Scientist: How does a nanobody grip a site that mixes greasy side chains with charged ones and exposed backbone? The target is an OmpR-family two-component response regulator from Lentzea flaviverrucosa, possibly just one domain of it.

The target sequence: MDEDSLEVWRNGEPIRLSATEFKLLRFMMINEERVISKAQILSYVWNVDFASDSRNVEIYVHYLRRKLNLPDEQLIRTIRGVGYQLRSQ

The starting nanobody, numbered sequentially: QVQLQESGGGLVQAGGSLRLSCAASGRTRLLFQYGWFRQAPGKEREFVAAILTVAGIANYADSVKGRFTISRDNAKNTVYLQMNSLKPEDTAVYYCAALQLLEGPRARWYWGQGTQVTVSS

In silico complex, binder last:
């Protein structure tokens, strides 16, 4: 039975992600293994230019890391001065 | 859009092992997580294990930790459940599930039809 859900499973518990968190995650998966900049994330996820406050990107990356119960860099890697990368390995 | 087909179930004596497989077909892009769930007669469906397709990060229900191992082969869109040291209380229908990330910040869980695992004492 198929069903729409905003939930992922972590350590036996369903964890709800927000729509924004899913949008960010999906964008990273489309670009798997590529480094994507904060500006690219702002444009895609929030439809704003880089002149806007980019700290939302850092906040939502933190939310995803926390909710997916991941060690810091294991799934989402920070490339200092450049952006973020979703790693498959 | 995504069809899941489980295999590998059967009858096994306590202490034995089984390996379940689940193949995903159809529009399988952006599958983020696979899961195994089980349902024994008269009980609610319960979580067994899940694995992220990216990085292969797994998590387990306490009742199966150390005995079951989930793994995946992304090239084949297939998830596995290696079940060791089986106990009669592991008897259930085992369901494969997969989470797909969709446009319009939506996500969808797809479910297989289930495979019976019976552990005799």
């Amino acid at each position: 039975m198929d069903e729409d859900s905003l939930e992922v499973w972590r350590n036996g518990e369903p964890i709800r992600l927000s729509a924004t968190e899913f949008k960010l995650l999906r964008f990273m998966m489309i670009n798997e293994e590529r480094v994507i900049s904060k500006a690219q994330i702002l444009s895609y996820v929030w439809n704003v230019d880089f002149a806007s406050d980019s700290r939302n990107v850092e906040i939502y990356v933190h939310y995803l890391r926390r909710k997916l119960n991941l060690p810091d860099e294991q799934l989402i890697r920070t490339i200092r001065g450049v952006g973020y990368q979703l790693r498959s390995q | 859009q995504v069809q899941l087909q489980e295999s590998g179930g059967g009858l096994v004596q306590a202490g034995g092992s089984l390996r379940l497989s689940c193949a995903a077909s159809g529009r399988t892009r952006l599958l983020f997580q696979y899961g195994w769930f089980r349902q024994a007669p008269g009980k609610e469906r319960e979580f067994v294990a899940a694995i992220l397709t990216v990085a292969g990060i797994a998590n387990y229900a306490d009742s199966v930790k150390g005995r079951f191992t989930i793994s995946r082969d992304n090239a084949k869109n297939t998830v596995y459940l290696q079940m060791n040291s089986l106990k009669p209380e592991d008897t259930a229908v085992y369901y494969c599930a997969a989470l797909q990330l969709l446009e319009g910040p939506r996500a969808r869980w797809y479910w297989g039809q289930g495979t019976q695992v019976t552990v005799s004492s």

Colleague: It has to cover nonpolar surface while giving buried polar groups hydrogen-bond partners. All structures and binding effects here are model predictions, not experimental findings. Each variant is compared with the reference, the best design so far.

Scientist: What's the predicted effect of T53→I with R106→E?

Colleague: Negative, strongly. In CDR2, I53 loses threonine's faint contact with target M29. In CDR3, R106 lies near the target's acidic D4, where glutamate may be unwelcome, and E106 only grazes target F22. Either mutation could be responsible.

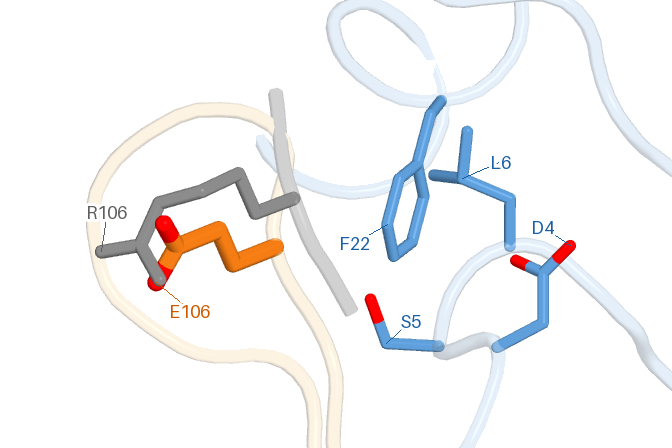
R106→E near target D4, L6 and F22, with the old side chain gray, the new one orange and target residues blue. Each close-up shows one of several predicted models, with close polar atoms joined by dashes; a bond that most other predictions lack is treated as absent in the text.

Scientist: Does F32→L with L99→F undermine what the reference does well?

Colleague: Yes, severely, by prediction. In CDR1, F32 lies against target V8, L25, M29 and L68, while the smaller leucine keeps only L25 and M29. In CDR3, F99 adds target E7 to its V8 contact, but the binder loses contacts with target R26, I30 and S88.

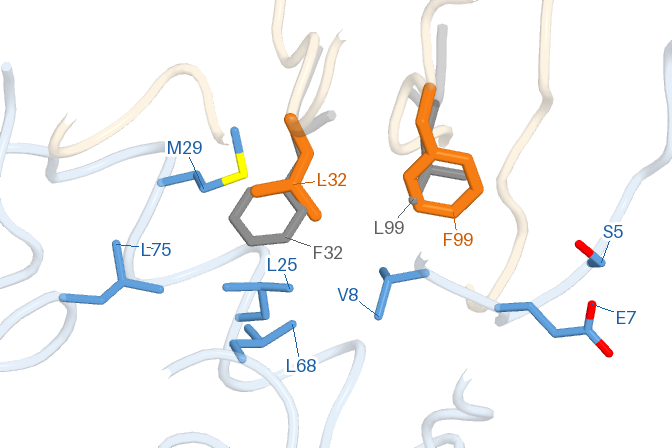
F32→L and L99→F with target E7, V8, L25, M29 and L68.

Scientist: Say we engineered P105→G into CDR3. Gain, loss, or no real change?

Colleague: A predicted gain, and this becomes the reference. Proline rests on target A19, whereas glycine only brushes A19, F22 and K23, and the binder loses contacts with target D2 and E3. The contacts don't explain the gain; perhaps a freer backbone lets the loop settle.

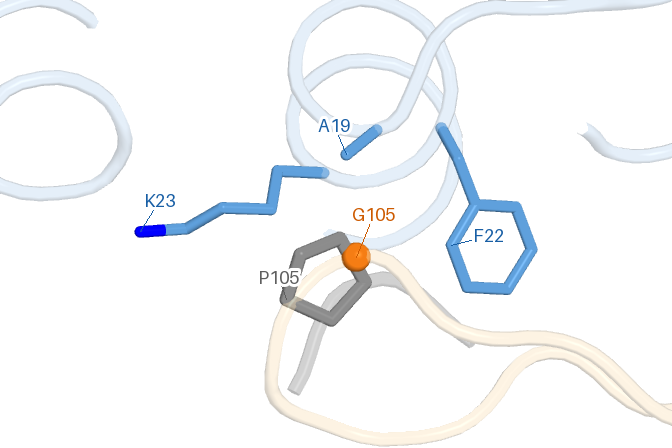
P105→G beside target A19, F22 and K23.

Scientist: Tell me whether the A55→G variant gains or loses affinity.

Colleague: Neither; predicted affinity is about the same, so the reference stays. This CDR2 alanine hardly meets target L75 and S88. Glycine forms a backbone hydrogen bond with S88, but the binder's I57 leaves target L70, which may offset it.

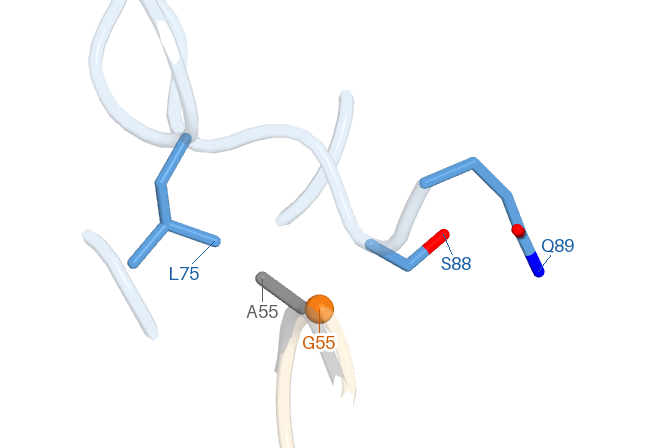
A55→G near target L75 and S88.

Scientist: What effect is expected from Q33→V?

Colleague: A strongly negative one. This CDR1 glutamine lies against target W9 and hydrogen-bonds to its backbone. Valine is shorter, has no polar side-chain group and makes no steady contact. The binder's F32 and V54 also lose contacts, suggesting that glutamine helps seat both loops.

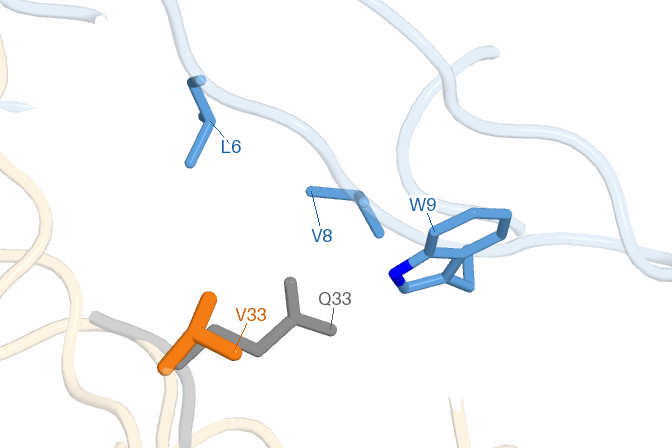
Q33→V with target L6, V8 and W9.

Scientist: Does N59→L undermine the reference?

Colleague: Yes, the predicted loss is large. This CDR2 asparagine hydrogen-bonds to the backbone of target W9, N11 and G12 and rests against R10 and N11. Leucine is similar in size but cannot make those bonds. It only skims the surface and the pose shifts, so the amide probably matters more than bulk.

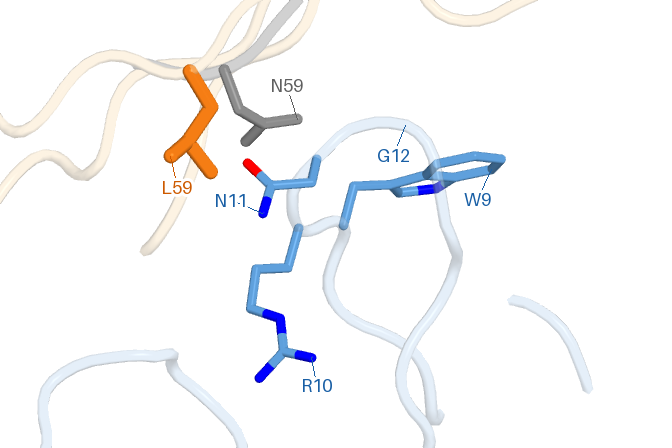
N59→L beside target W9, R10, N11 and G12.

Scientist: Suppose we combine L30→G and A55→G. Gain, loss, or no real change?

Colleague: A large predicted loss. In CDR1, L30 covers target R26, M29 and I30, while glycine scarcely reaches M29. G55 makes only glancing contacts around target S88. Since A55→G alone is neutral, the missing leucine is the likelier cause.

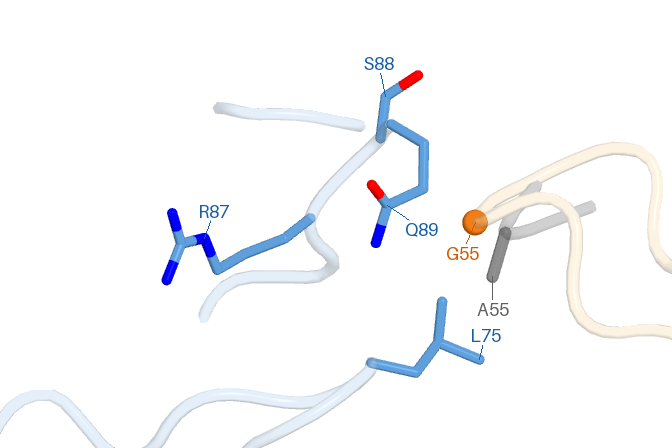
A55→G near target L75, R87, S88 and Q89.

Scientist: Does the A107→N variant gain or lose affinity?

Colleague: It loses predicted affinity. This CDR3 alanine sits against target F22. Asparagine keeps that, adds target L6 and hydrogen-bonds to the backbone of S5, but the binder's F32 leaves target V8. The larger side chain may nudge the binder out of position.

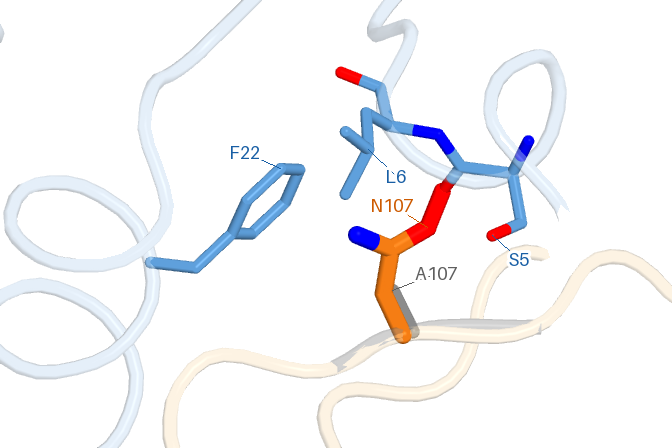
A107→N with target S5, L6 and F22.

Scientist: What's the modelled effect of L52→A, V54→A and G105→N together?

Colleague: Strongly negative. In CDR2, V54 touches target M29, L75, L86 and S88, and alanine retains only L86. A52 loses leucine's light contacts with target L70 and L75, while N105 gains target F22. Stripping nonpolar bulk from CDR2 is a plausible cause, though no mutation is isolated.

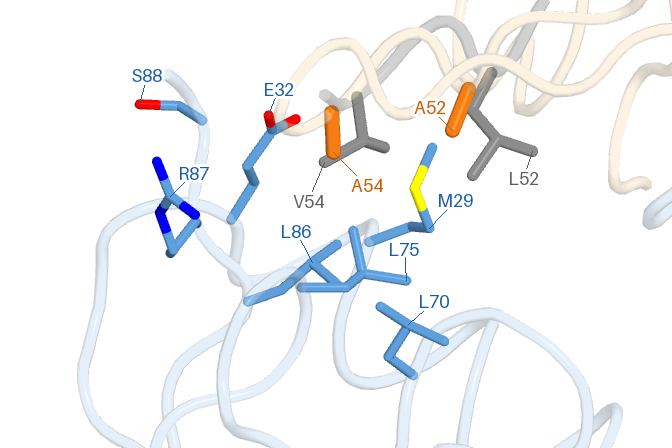
V54→A and L52→A with target M29, L70, L75, L86 and S88.

Scientist: Does F32→L with A107→G undermine the reference?

Colleague: No, it's predicted to build on it, and both mutations carry forward. L32 keeps only target M29, but G107 trades alanine's F22 contact for a backbone hydrogen bond with target S5. The binder's L99 picks up F22, W109 regains its backbone bond with target E3, and Y110 returns to target D2. CDR3 may lie closer, though neither mutation can take sole credit.

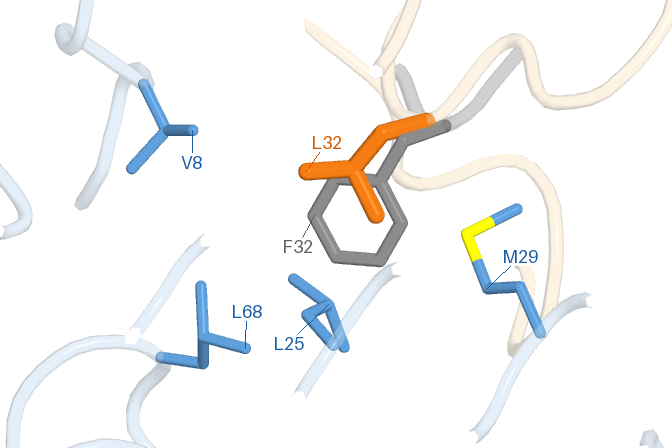
F32→L with target V8, L25, M29 and L68.

Scientist: Say we introduced A50→V and L102→Y. Gain, loss, or no real change?

Colleague: A large loss, as modelled. In CDR2, V50 presses on target W9, which alanine only grazes, but the binder's N59 loses its bonds to target W9 and G12. In CDR3, tyrosine engages target R26 no more than leucine does. Crowding beside W9 may be the trouble.

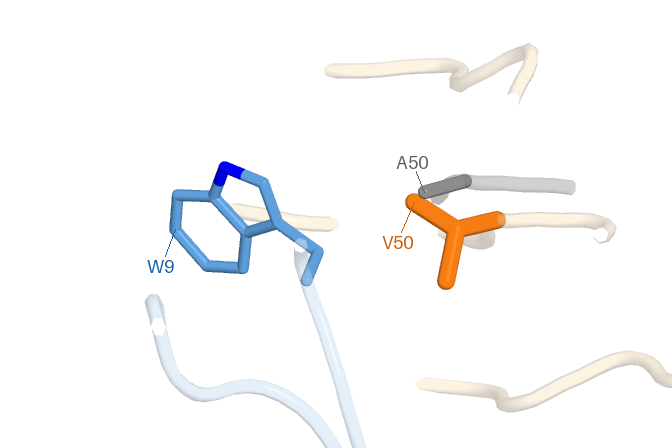
A50→V beside target W9.

Scientist: Tell me whether the variant with V54→I, A55→G and L101→P gains or loses affinity.

Colleague: It gains predicted affinity and becomes the reference. I54 holds target L75 and L86 but gives up M29 and S88, and G55 stays peripheral. In CDR3, P101 keeps target F22 and R26 but drops L25. The binder's L52 and I57 now meet target L68 and L70, respectively. CDR2 may fit this leucine-rich patch better, and proline may stiffen CDR3, but the gain belongs to the set.

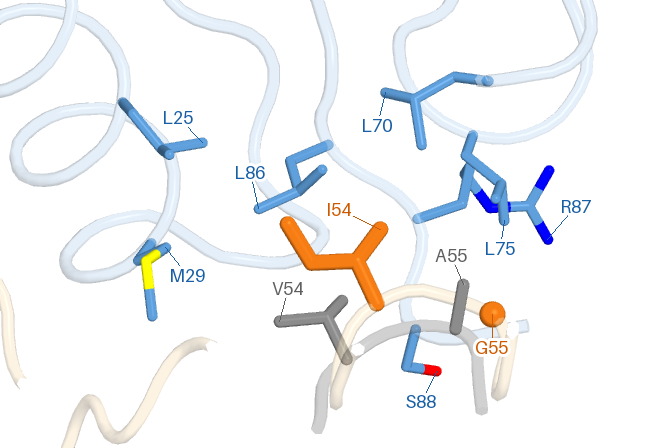
V54→I and A55→G with target M29, L70, L75, L86 and S88.

Scientist: What's the predicted effect of I54→L with G107→D?

Colleague: Strongly negative, with no reliable bound arrangement to inspect. In the reference, I54 meets target L75 and L86, and G107 bonds to target S5. Leucine branches differently, and aspartate adds bulk and negative charge near the target's acidic N-terminus. Either might disrupt the fit.

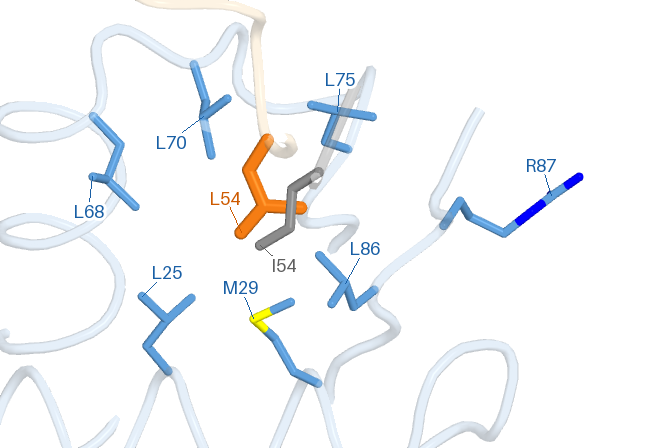
I54→L with target L68, L70, L75 and L86.

Scientist: Does G107→K undermine the reference?

Colleague: Yes, the prediction is far worse, and the binder finds no convincing placement. A positive charge might seem suited to nearby target D4, but glycine's bond with target S5 requires the backbones to approach closely. There is probably too little room for lysine.

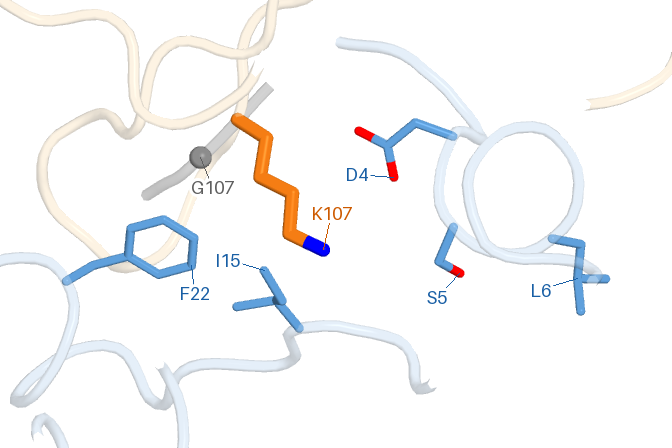
G107→K near target D4, S5, L6 and F22.

Scientist: Say we made G107→N and W109→K. Gain, loss, or no real change?

Colleague: A large predicted loss, and the model cannot place the binder with confidence. In the reference, CDR3's W109 bonds to the backbone of target E3 and E7 and rests against target W9. Lysine lacks that broad ring, and asparagine at 107 is already unfavorable in an earlier variant, so both may contribute.

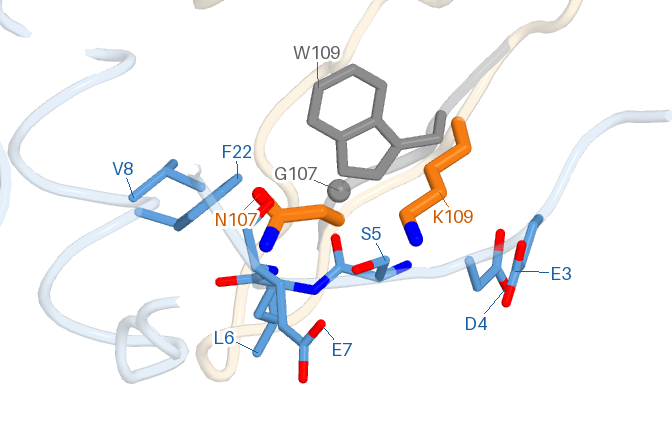
G107→N and W109→K, laid onto the earlier design's pose, near target E3, S5, E7 and F22.

Scientist: Does L30→G alone gain or lose affinity?

Colleague: It loses a great deal of predicted affinity. Leucine covers target M29 and I30, while glycine leaves just a trace of contact with M29. The binder's Q33 also stops resting on target W9, and N59 loses its bond to target G12. This isolates L30, which appears to anchor CDR1.

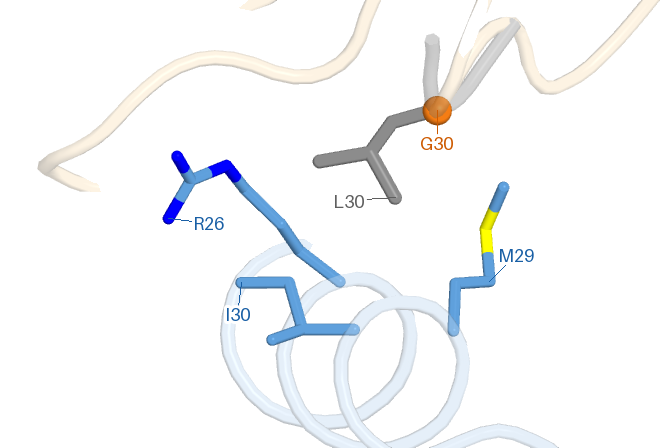
L30→G beside target R26, M29 and I30.

Scientist: What's the computed effect of A50→N with G55→M?

Colleague: Strongly negative. N50 lies against target W9 and bonds to its backbone, and M55 reaches target L68 and L75, where the old residues make little contact. But the binder's Q33 switches from target W9 to E7, and N59 loses target G12. As with valine, a larger residue at 50 may displace existing bonds, though methionine could share the blame.

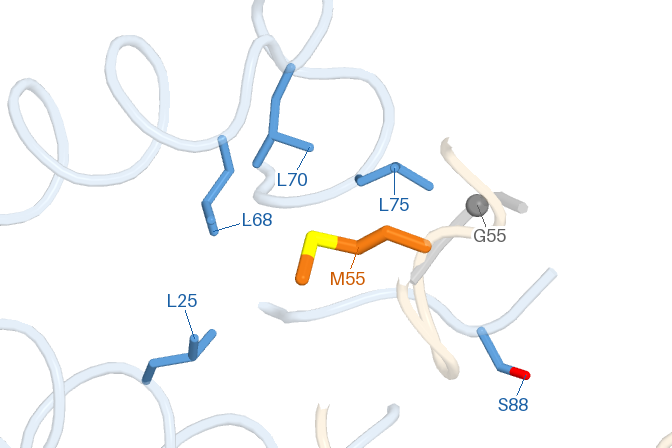
G55→M with target L68, L70 and L75.

Scientist: Do L52→N, I57→F and L102→G together undermine the reference?

Colleague: Yes, heavily, in the prediction. N52 largely loses leucine's hold on target L68, F57 moves from target L70 to P71, and position 102 still only brushes target R26. The binder's E103 gains a salt bridge with R26, but N59 loses its bond to target N11. A poorer CDR2 fit is one plausible reason.

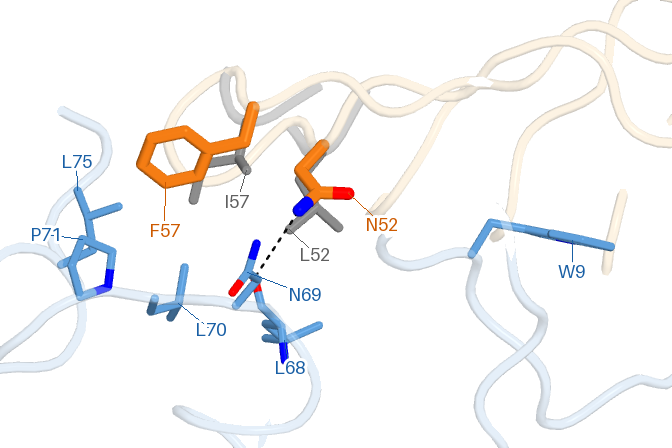
I57→F and L52→N with target L68, L70 and P71.

Scientist: Which design comes out best overall?

Colleague: The one carrying F32→L, V54→I, A55→G, L101→P, P105→G and A107→G. It is predicted to bind far better than the start, with a confidently modelled interface.

Its sequence: QVQLQESGGGLVQAGGSLRLSCAASGRTRLLLQYGWFRQAPGKEREFVAAILTIGGIANYADSVKGRFTISRDNAKNTVYLQMNSLKPEDTAVYYCAALQPLEGGRGRWYWGQGTQVTVSS

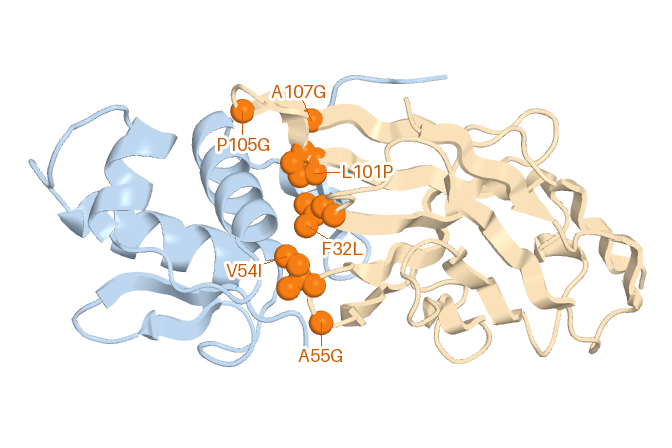
The final complex, with the target pale blue, the binder pale orange and side chains that differ from the start as orange spheres.

Scientist: So what does this target want from a binder?

Colleague: The predictions favor amides at binder positions 33 and 59, bonding to the target backbone from W9 to G12, with the binder's aromatic F37, F47 and W109 around target W9. They favor aliphatic side chains on the nonpolar patches: binder L30 and L32 on target M29 and its neighbors, and binder L52, I54 and I57 on target L68, L70, L75 and L86.

In CDR3, they favor glycine at 105 and a very small residue at 107, where glycine bonds to the backbone of target S5. The best design also sets L99 and P101 against target F22, and pairs R108 with target D4 and framework K76 with target E32.

They argue against removing the binder's L30, replacing its amides at 33 or 59 with nonpolar groups, or enlarging 107 and, less certainly, 50. In these models, a new contact often fails to pay when established ones are lost.